# What Does Ester Cyclase Ask of a Binder?

The target is a bacterial ester cyclase.

Target sequence: MSRDNATIVRQFVDDVITQGNIEAAGKYIWEDVVEQVPLPGQGPGLEGLKDILRAMRTGFPDIVFSIQEQITEHDKVASRFEWTGTHNGEFLGIPATGRPVRVWGIVIDRLEEGRIKDTRIIMDTMSLMGQLGVLPPPPTP

Starting binder: QELPLEKFNFQPNDQFYYFLIQHLYRMALELGIPEEEFEKILEKYPNDGKKVTRDAVKLVQKAQ

Modelled complex:
């Protein structure tokens, strides 16, 4: 095994999400991957995940997904992330607003033989909707 | 008053859209948009939360 699991996750995020090489996702993710917390409209498996990534890049063509910290335990990698982008395309039905967004979250990936086999994610979707102007902004701390 | 989405034969397959569209309806009322205009959007797309969201956001944005 020439790479550790945390490195594989970082490479996936950079190569597929930030750089937009979505058709390369199978290099990092099993075809039968299970998303345990699917986003709205996400279908099953690798193709469902790729559809969500395409939707994000359509809505935010300049998306940058940055891992802030990682914790590893056995076959799992927990990544705290922050992504940024400009809302310049339709996303979740919401027409482009031109607004910049900054969204944080946590994802836990379980890897088998160097590829993600199941995953669960949470991101601050309420804050995202508030930044887009379609919900009241969240309370300031 | 909130729009009871069930009475308009609107049943999106994701709770996210139910939540978002309720807020968009509330925003429309606060902006003085006639309730009938929002109701037409719901009737046009009875199962498609994404398309309702698109048209509802456009409706709200034009009134702002």
């Amino acid at each position: 095994m020439s790479r550790d699991n945390a490195t594989i996750v970082r490479q996936f995020v950079d190569d597929v999400i930030t750089q937009g090489n979505i058709e390369a996702a199978g290099k990092y993710i099993w075809e039968d991957v299970v998303e345990q917390v699917p986003l709205p409209g996400q279908g099953p498996g690798l193709e469902g995940l790729k559809d969500i990534l395409r939707a994000m890049r359509t809505g935010f063509p300049d998306i940058v997904f940055s891992i802030q910290e990682q914790i590893t335990e056995h076959d799992k990698v927990a990544s705290r992330f922050e992504w940024t982008g400009t809302h310049n395309g339709e996303f979740l039905g919401i027409p482009a607003t031109g607004r910049p967004v900054r969204v944080w979250g946590i994802v836990i990936d379980r890897l088998e033989e160097g590829r993600i086999k199941d995953t669960r994610i949470i991101m601050d979707t309420m804050s995202l909707m508030g930044q887009l102007g379609v919900l009241p902004p969240p309370p300031t701390p | 008053q909130e729009l009871p989405l069930e009475k308009f034969n609107f049943q999106p397959n994701d709770q996210f859209y139910y939540f978002l569209i309720q807020h968009l309806y509330r925003m429309a009322l606060e902006l003085g948009i006639p309730e009938e205009e929002f109701e037409k959007i719901l009737e046009k797309y009875p199962n498609d939360g994404k398309k309702v969201t698109r048209d509802a956001v456009k409706l709200v944005q034009k009134a702002q």

Every structure here, and every change in binding, is predicted rather than measured.

## 1. M27S and K58F

Q: Start with two replacements in the binder. M27S is on helix 1, where Met27 only grazes the target's Gly133 and Val134. K58F is on helix 3, where Lys58 lies against the target's Pro95. If you tried both together, what outcome for binding would you anticipate?

A: A decline, by the prediction. Phe58 still rests on Pro95, and the binder's His23 even picks up a side-chain hydrogen bond to the backbone of Val134 and a contact with Pro136. Ser27, however, has no lasting contact. Perhaps a small polar side chain is a poor substitute for Met beside Val134, though the pair cannot be separated here. The parent sequence stays as it was.

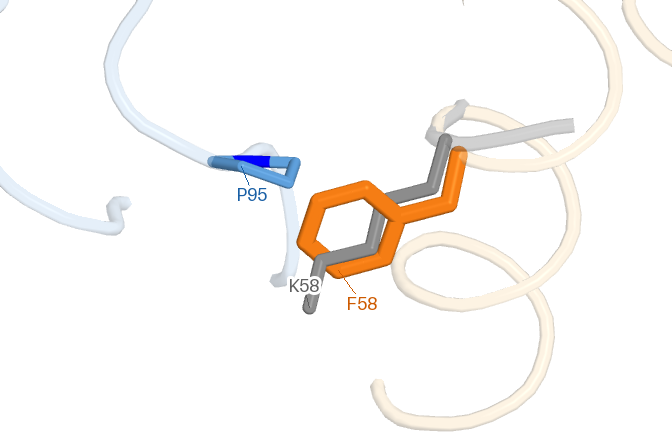
Close-up of K58F, with the old side chain in gray, the new one in orange and the target's Pro95 in blue. Throughout, dashed lines are the polar contacts of just the one model drawn; a bond that most other predictions lack is treated as absent in the text.

## 2. D14E and L24V

Q: Both replacements now fall on helix 1. Asp14 sits against the target's Pro40, and Leu24 lightly meets Val134. Would you expect the D14E, L24V mutant to bind more tightly or more loosely than the parent sequence?

A: More loosely, the model predicts. Neither new side chain is placed reliably, so there are no new contacts to read. D14E keeps the negative charge and L24V keeps a nonpolar group, so both swaps look mild on paper. One possibility is that the smaller Val fills less space near Val134, but the contacts do not settle it. The parent sequence is unchanged.

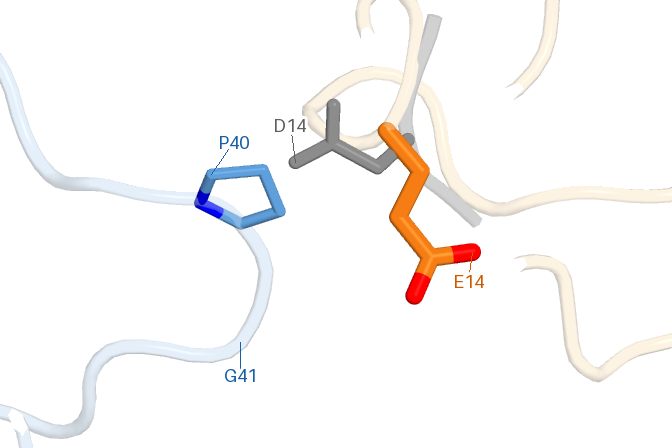
Close-up of D14E, with the target's Pro40 and Gly41.

## 3. D14A, F19Y and K58R

Q: Here are three replacements at once. On helix 1, Asp14 touches the target's Pro40, while Phe19 has no lasting contact. On helix 3, Lys58 lies against Pro95. Can the D14A, F19Y, K58R mutant out-bind the parent sequence?

A: No, it is predicted to fall short. The model is unsure where any of the three new side chains goes. K58R preserves the positive charge, while D14A removes a charge and much of the side chain's reach, so the lost contact with Pro40 may matter. That is only a guess, since the three changes arrive together. The parent sequence carries on.

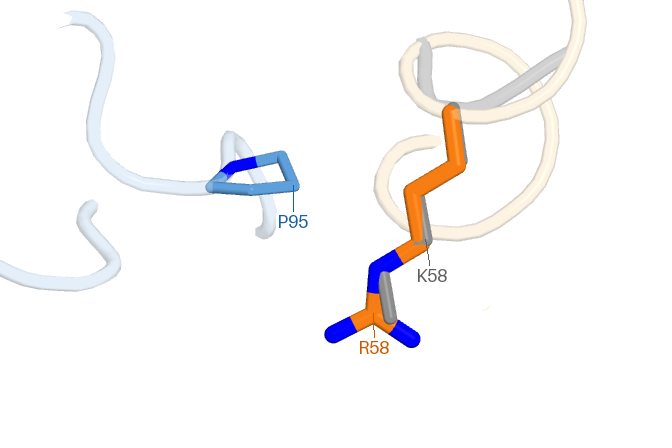
Close-up of K58R, with the target's Pro95.

## 4. H23L and K50Y

Q: On helix 1, His23 packs against the target's Leu135. On helix 3, Lys50 packs against Gly93. Is the combination of H23L and K50Y a gain-of-affinity change?

A: No, predicted affinity falls, and by a large margin. Neither Leu23 nor Tyr50 has a dependable position in the model. Both replacements give up polar character, His for a purely nonpolar side chain and Lys for an uncharged ring, and this may be what the site resists. Which of the two does the greater harm is unknown. The parent sequence remains.

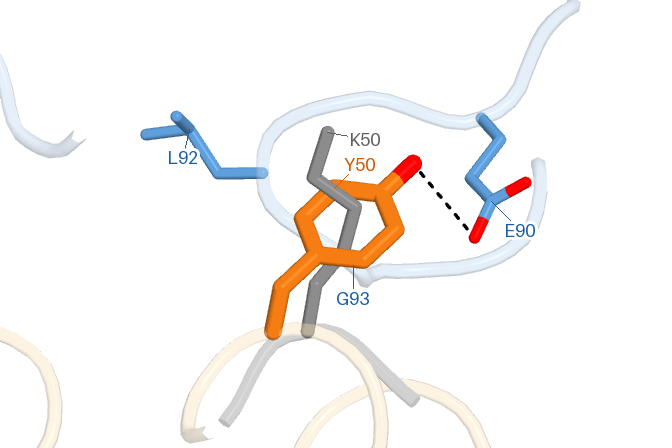
Close-up of K50Y, with the target's Glu90, Leu92 and Gly93.

## 5. F16M and K50R

Q: Phe16, on helix 1, touches three target residues: Pro40, Leu92 and Met129. Lys50, on helix 3, touches Gly93. Would swapping the parent sequence for the F16M, K50R mutant improve our predicted hit?

A: No, the prediction is a setback. The new side chains cannot be located with confidence. K50R keeps the positive charge, whereas F16M trades an aromatic ring for a flexible chain. Losing that ring among three nonpolar neighbors is a reasonable suspect, but not a proven one, because the two replacements were never tried apart. We keep the parent sequence.

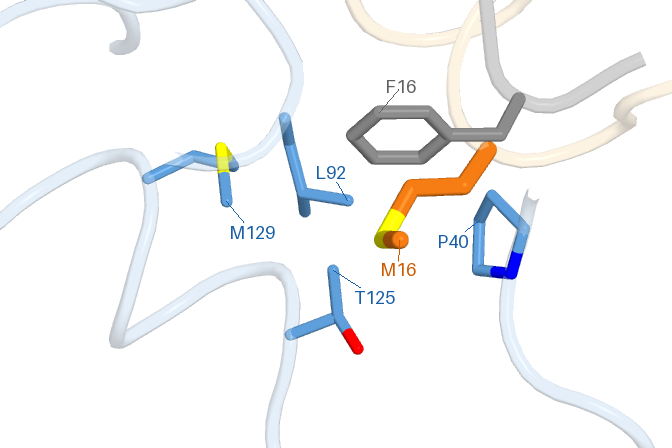
Close-up of F16M, with the target's Pro40, Leu92, Thr125 and Met129.

## 6. K50H and R54H

Q: Two histidines go onto helix 3. Lys50 packs on the target's Gly93. Arg54 packs there too, and its backbone hydrogen-bonds with the backbone of Gly93. Does the K50H, R54H mutant give the target a stronger partner than the parent sequence?

A: No, an equivalent one, according to the prediction. Yet the contacts look richer. His50 hydrogen-bonds to the target's Glu90 and to the backbone of Gly93, and also packs on Leu92 and Gly93. His54 keeps the backbone bond and adds Pro95, while the binder's His23 reaches Pro136. Perhaps these gains merely offset the loss of two strongly positive side chains. The parent sequence stands.

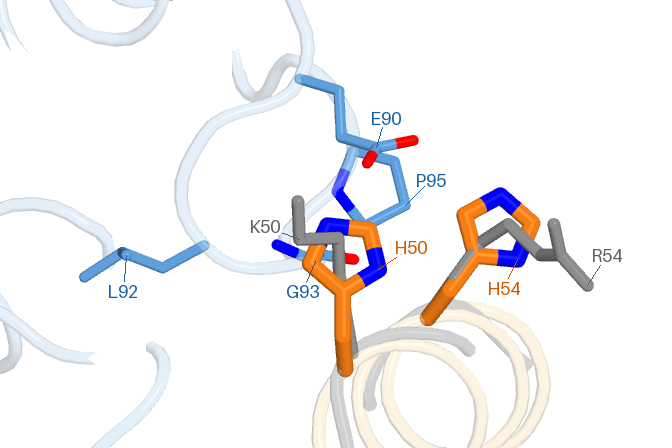
Close-up of K50H and R54H, with the target's Glu90, Leu92, Gly93 and Pro95.

## 7. D14Y and T53I

Q: Asp14 on helix 1 rests against the target's Pro40, and Thr53 on helix 3 rests against Gly93. If you put in D14Y and T53I, what would you anticipate for binding?

A: A steep decline, the model predicts. Both new side chains are left without a trustworthy placement. Each is bulkier and less polar than the one it replaces, so crowding is a fair suspicion, though the contacts cannot confirm it or assign the loss to one position. The parent sequence is retained.

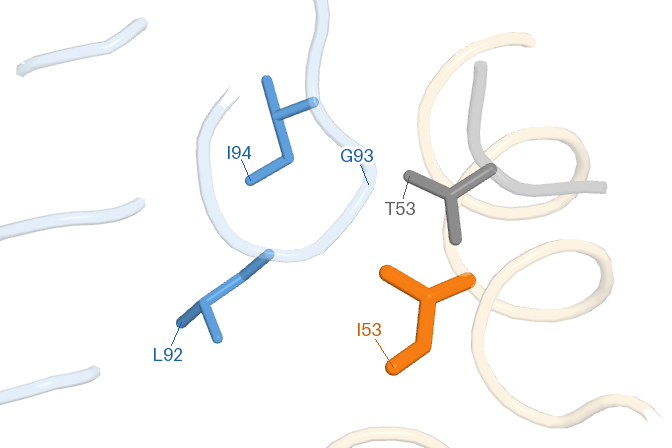
Close-up of T53I, with the target's Leu92, Gly93 and Ile94.

## 8. Q61R

Q: Now a single replacement, on helix 3. Gln61 has only a glancing contact with the target's Thr97. Does the Q61R mutant bind more tightly or more loosely than the parent sequence?

A: Far more tightly, by the prediction. Arg61's side chain hydrogen-bonds to the backbone of the target's Pro95 and Ala96, and packs on Pro95. On helix 1, His23 also gains a side-chain hydrogen bond to the backbone of Val134 and a contact with Pro136. The likely reason is that Arg is longer than Gln and positively charged, so it can reach exposed backbone that Gln leaves alone. Q61R is carried forward into a new parent sequence.

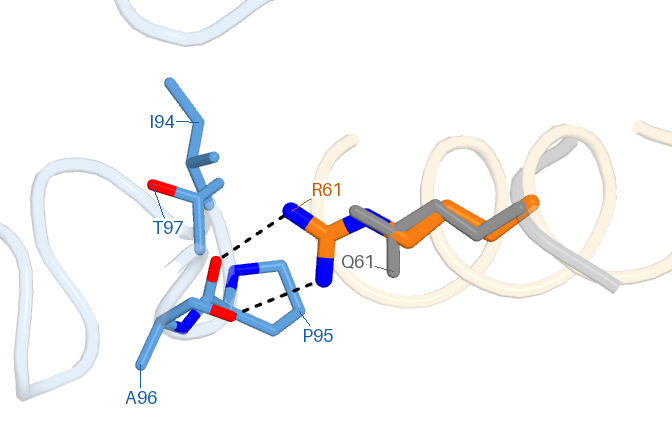
Close-up of Q61R, with the target's Ile94, Pro95, Ala96 and Thr97.

## 9. L20Y, R54M and V57I

Q: In the new parent sequence, Leu20 on helix 1 packs on the target's Val134 and Leu135. On helix 3, Arg54 shares a backbone-to-backbone hydrogen bond with Gly93, and Val57 packs on Pro95. Can the L20Y, R54M, V57I mutant out-bind it?

A: No, it is predicted to fall far short. The model commits to no position for any of the three. V57I is a small change in size, while L20Y brings a larger, partly polar ring to a nonpolar patch, which may fit badly. Still, the loss belongs to the trio, not to any one member. The parent sequence holds.

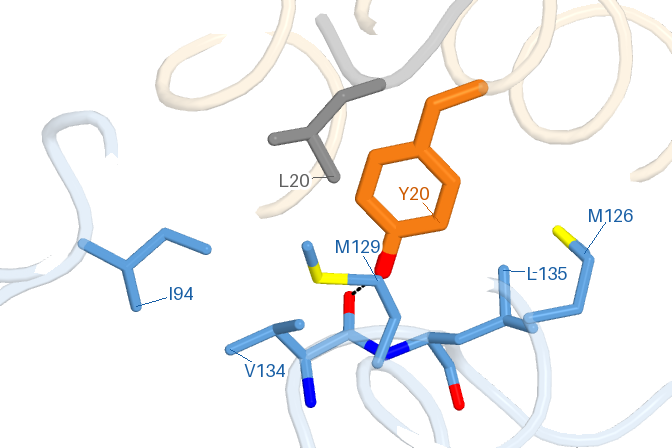
Close-up of L20Y, with the target's Ile94, Met126, Met129, Val134 and Leu135.

## 10. F19I and R61E

Q: Phe19, on helix 1, now packs on the target's Leu135. Arg61, on helix 3, hydrogen-bonds to the backbone of Pro95 and Ala96 and packs on Pro95. Is F19I with R61E a gain-of-affinity change?

A: No, predicted affinity drops sharply. Ile19 and Glu61 both end up without lasting contacts. Tyr17 does gain a side-chain hydrogen bond to the backbone of the target's Leu92, but that does not rescue the mutant. Glu reverses the charge of Arg and is shorter, which probably explains the lost hydrogen bonds, although F19I may contribute to the decline. The parent sequence is kept.

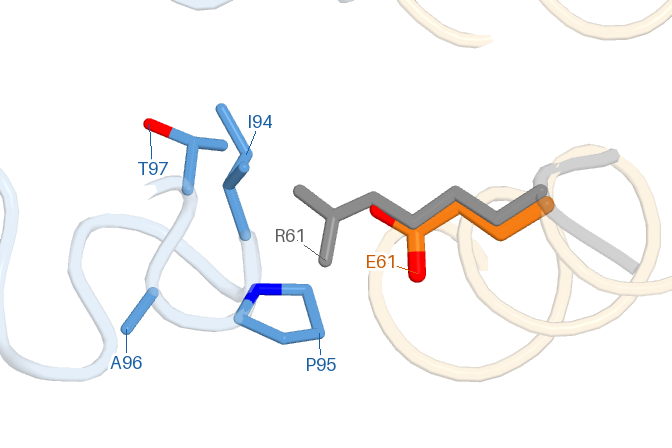
Close-up of R61E, with the target's Ile94, Pro95, Ala96 and Thr97.

## 11. F19W and H23S

Q: Both replacements are on helix 1. Phe19 packs on the target's Leu135. His23 hydrogen-bonds through its side chain to the backbone of Val134 and packs on Leu135 and Pro136. Would swapping the parent sequence for the F19W, H23S mutant improve the predicted hit?

A: Yes, a plain improvement is predicted. Ser23 gives up the packing but keeps the hydrogen bond, as a small polar side chain can. Trp19 shows no lasting contact of its own. Around them, Tyr17 gains a side-chain hydrogen bond to the backbone of Leu92, Leu24 packs on Val134, and Leu20 exchanges Leu135 for Ile94. The contacts do not say which replacement deserves the credit. Both are carried forward.

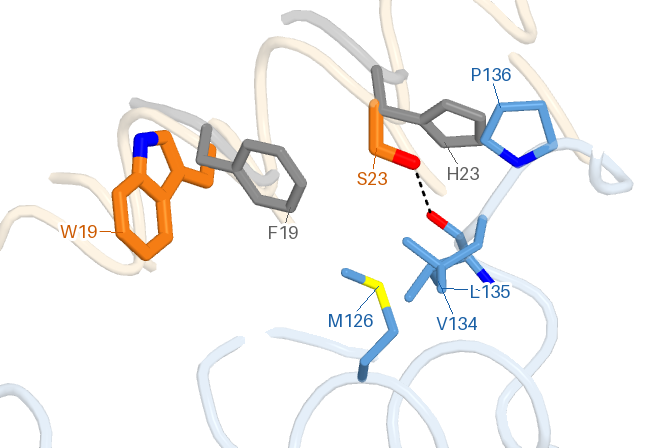
Close-up of H23S and F19W, with the target's Met126, Val134, Leu135 and Pro136.

## 12. S23P, R26Y and R61L

Q: On helix 1, Ser23 hydrogen-bonds to the backbone of the target's Val134, and Arg26 just brushes Pro136. On helix 3, Arg61 holds the backbone of Pro95 and Ala96 and packs on Pro95. Does the S23P, R26Y, R61L mutant make a stronger partner than the parent sequence?

A: No, a much weaker one, the model predicts. None of the new side chains has a reliable placement. Pro and Leu have no side-chain group that can hydrogen-bond, so the bonds made by Ser23 and Arg61 cannot be replaced in kind. That may account for the loss, but three changes at once leave the shares unknown. The parent sequence survives.

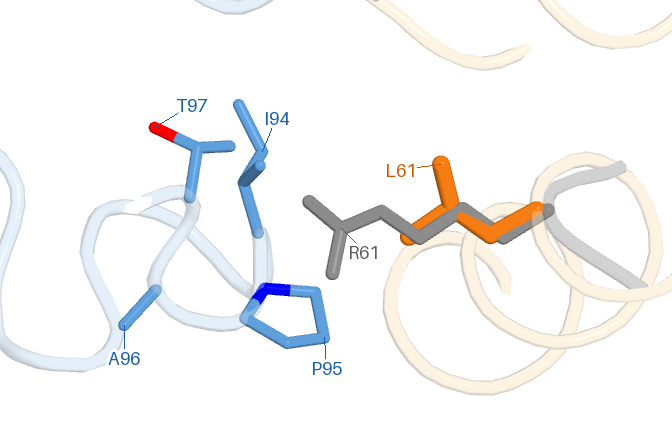
Close-up of R61L, with the variant laid onto the earlier design's pose, beside the target's Ile94, Pro95, Ala96 and Thr97.

## 13. M27R

Q: Met27, on helix 1, now packs on the target's Val134. If you tried M27R alone, what outcome for binding would you anticipate?

A: A decline, by the prediction. Arg27 finds no lasting contact. Trp19 does gain Met129 and Leu135, but Asp14 loses Pro40, Leu20 loses Ile94, and Ser23 loses its hydrogen bond to Val134. A charged side chain probably suits this nonpolar spot less well than Met does. The parent sequence stays.

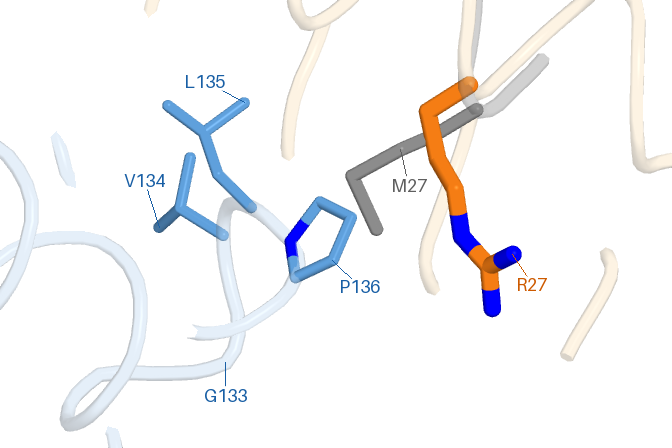
Close-up of M27R, with the target's Gly133, Val134, Leu135 and Pro136.

## 14. R61L

Q: Here R61L, seen earlier in company, stands alone. Arg61's side chain hydrogen-bonds to the backbone of the target's Pro95 and Ala96, and packs on Pro95. Would you expect this mutant to bind more tightly or more loosely than the parent sequence?

A: Much more loosely, the model predicts. Leu61 has no dependable position. This single replacement is enough for a large predicted loss, most likely because Leu is nonpolar and cannot make Arg's hydrogen bonds. It does not tell us whether S23P or R26Y was also harmful. The parent sequence is unchanged.

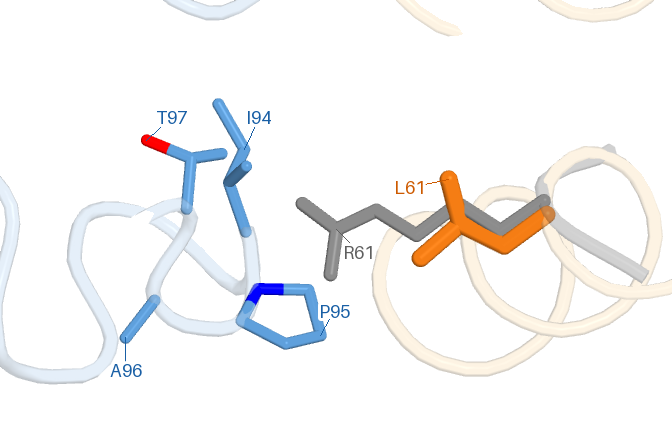
Close-up of R61L alone, with the variant laid onto the earlier design's pose, beside the target's Ile94, Pro95, Ala96 and Thr97.

## 15. L29I, E30G and V57T

Q: On helix 1, Leu29 has no lasting contact, and Glu30 barely meets the target's Pro137. On helix 3, Val57 packs on Pro95. Can the L29I, E30G, V57T mutant out-bind the parent sequence?

A: Yes, it is predicted to, by a plain margin. Thr57 still packs on Pro95, while Ile29 and Gly30 touch nothing lastingly. Elsewhere, the binder's Pro12 meets Gly41, Asn13 takes over Pro40 as Asp14 leaves it, and Trp19 packs on Met129. These shifts accompany the gain without explaining it, and no replacement can be singled out. All three are carried forward.

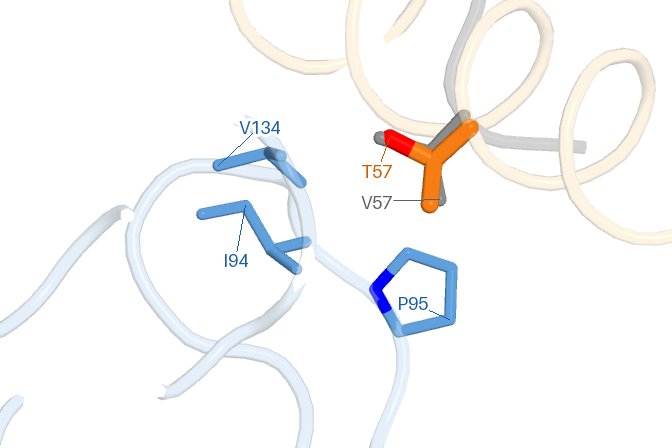
Close-up of V57T, with the target's Ile94, Pro95 and Val134.

## 16. Y17W

Q: Tyr17, on helix 1, packs on the target's Leu92 and hydrogen-bonds through its side chain to that residue's backbone. Is Y17W a gain-of-affinity replacement?

A: No, predicted affinity falls heavily. Trp17 packs on Pro40 and Leu92, but the hydrogen bond is gone. The binder's Pro12, Asn13 and Leu20 also lose their contacts with Gly41, Pro40 and Ile94. Trp keeps the aromatic character but lacks Tyr's hydroxyl, which is probably what counts. The parent sequence remains.

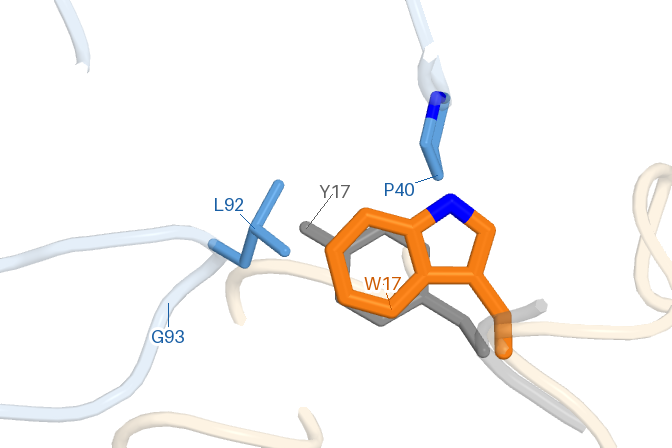
Close-up of Y17W, with the target's Pro40, Leu92 and Gly93.

## The design that remains

The overall best is the parent sequence left standing, which carries F19W, H23S, L29I, E30G, V57T and Q61R. It is predicted to bind far more strongly than the starting binder.

Final binder: QELPLEKFNFQPNDQFYYWLIQSLYRMAIGLGIPEEEFEKILEKYPNDGKKVTRDATKLVRKAQ

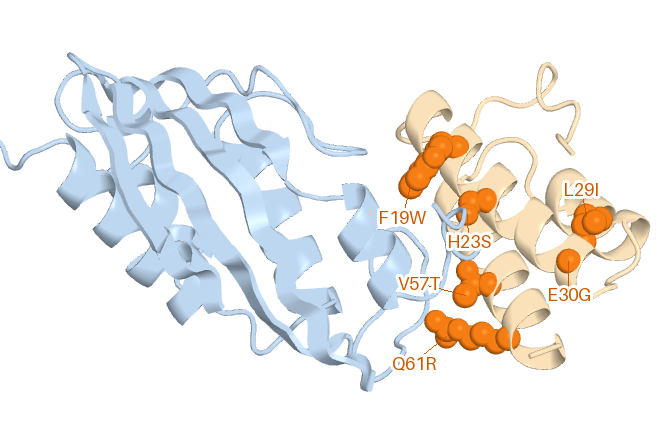
The whole final complex, with the target in pale blue, the binder in pale orange, and the side chains that differ from the start as orange spheres.

## What does this target want?

Q: So what do the predictions favor?

A: Above all, Arg at position 61, long and positive, holding the backbone of the target's Pro95 and Ala96. Gln is predicted to be much weaker there, Leu alone undoes the benefit, and Glu fails in company with F19I. Next comes Tyr at 17, an aromatic ring that can also hydrogen-bond to Leu92's backbone.

The target's nonpolar patch favors nonpolar partners: Met at 27, where Arg loses alone and Ser loses in a pair, and probably Phe at 16 and Leu at 20 and 24. At 23, a small side chain that can hydrogen-bond, Ser, sits in the best design, while Leu and Pro appear only in losing combinations.

Along helix 3, Arg54's backbone bonds with Gly93, and R54H with K50H costs nothing overall. At 50, Lys stays, with Tyr and Arg seen only in losing pairs. At 57, either Val or Thr can rest on Pro95. Position 14 is less certain: its replacements all lose, but always in company, and the best design no longer uses its contact with Pro40.

What to avoid, then, is a nonpolar or negative side chain at 61, a charge at 27, and the loss of Tyr17's hydroxyl.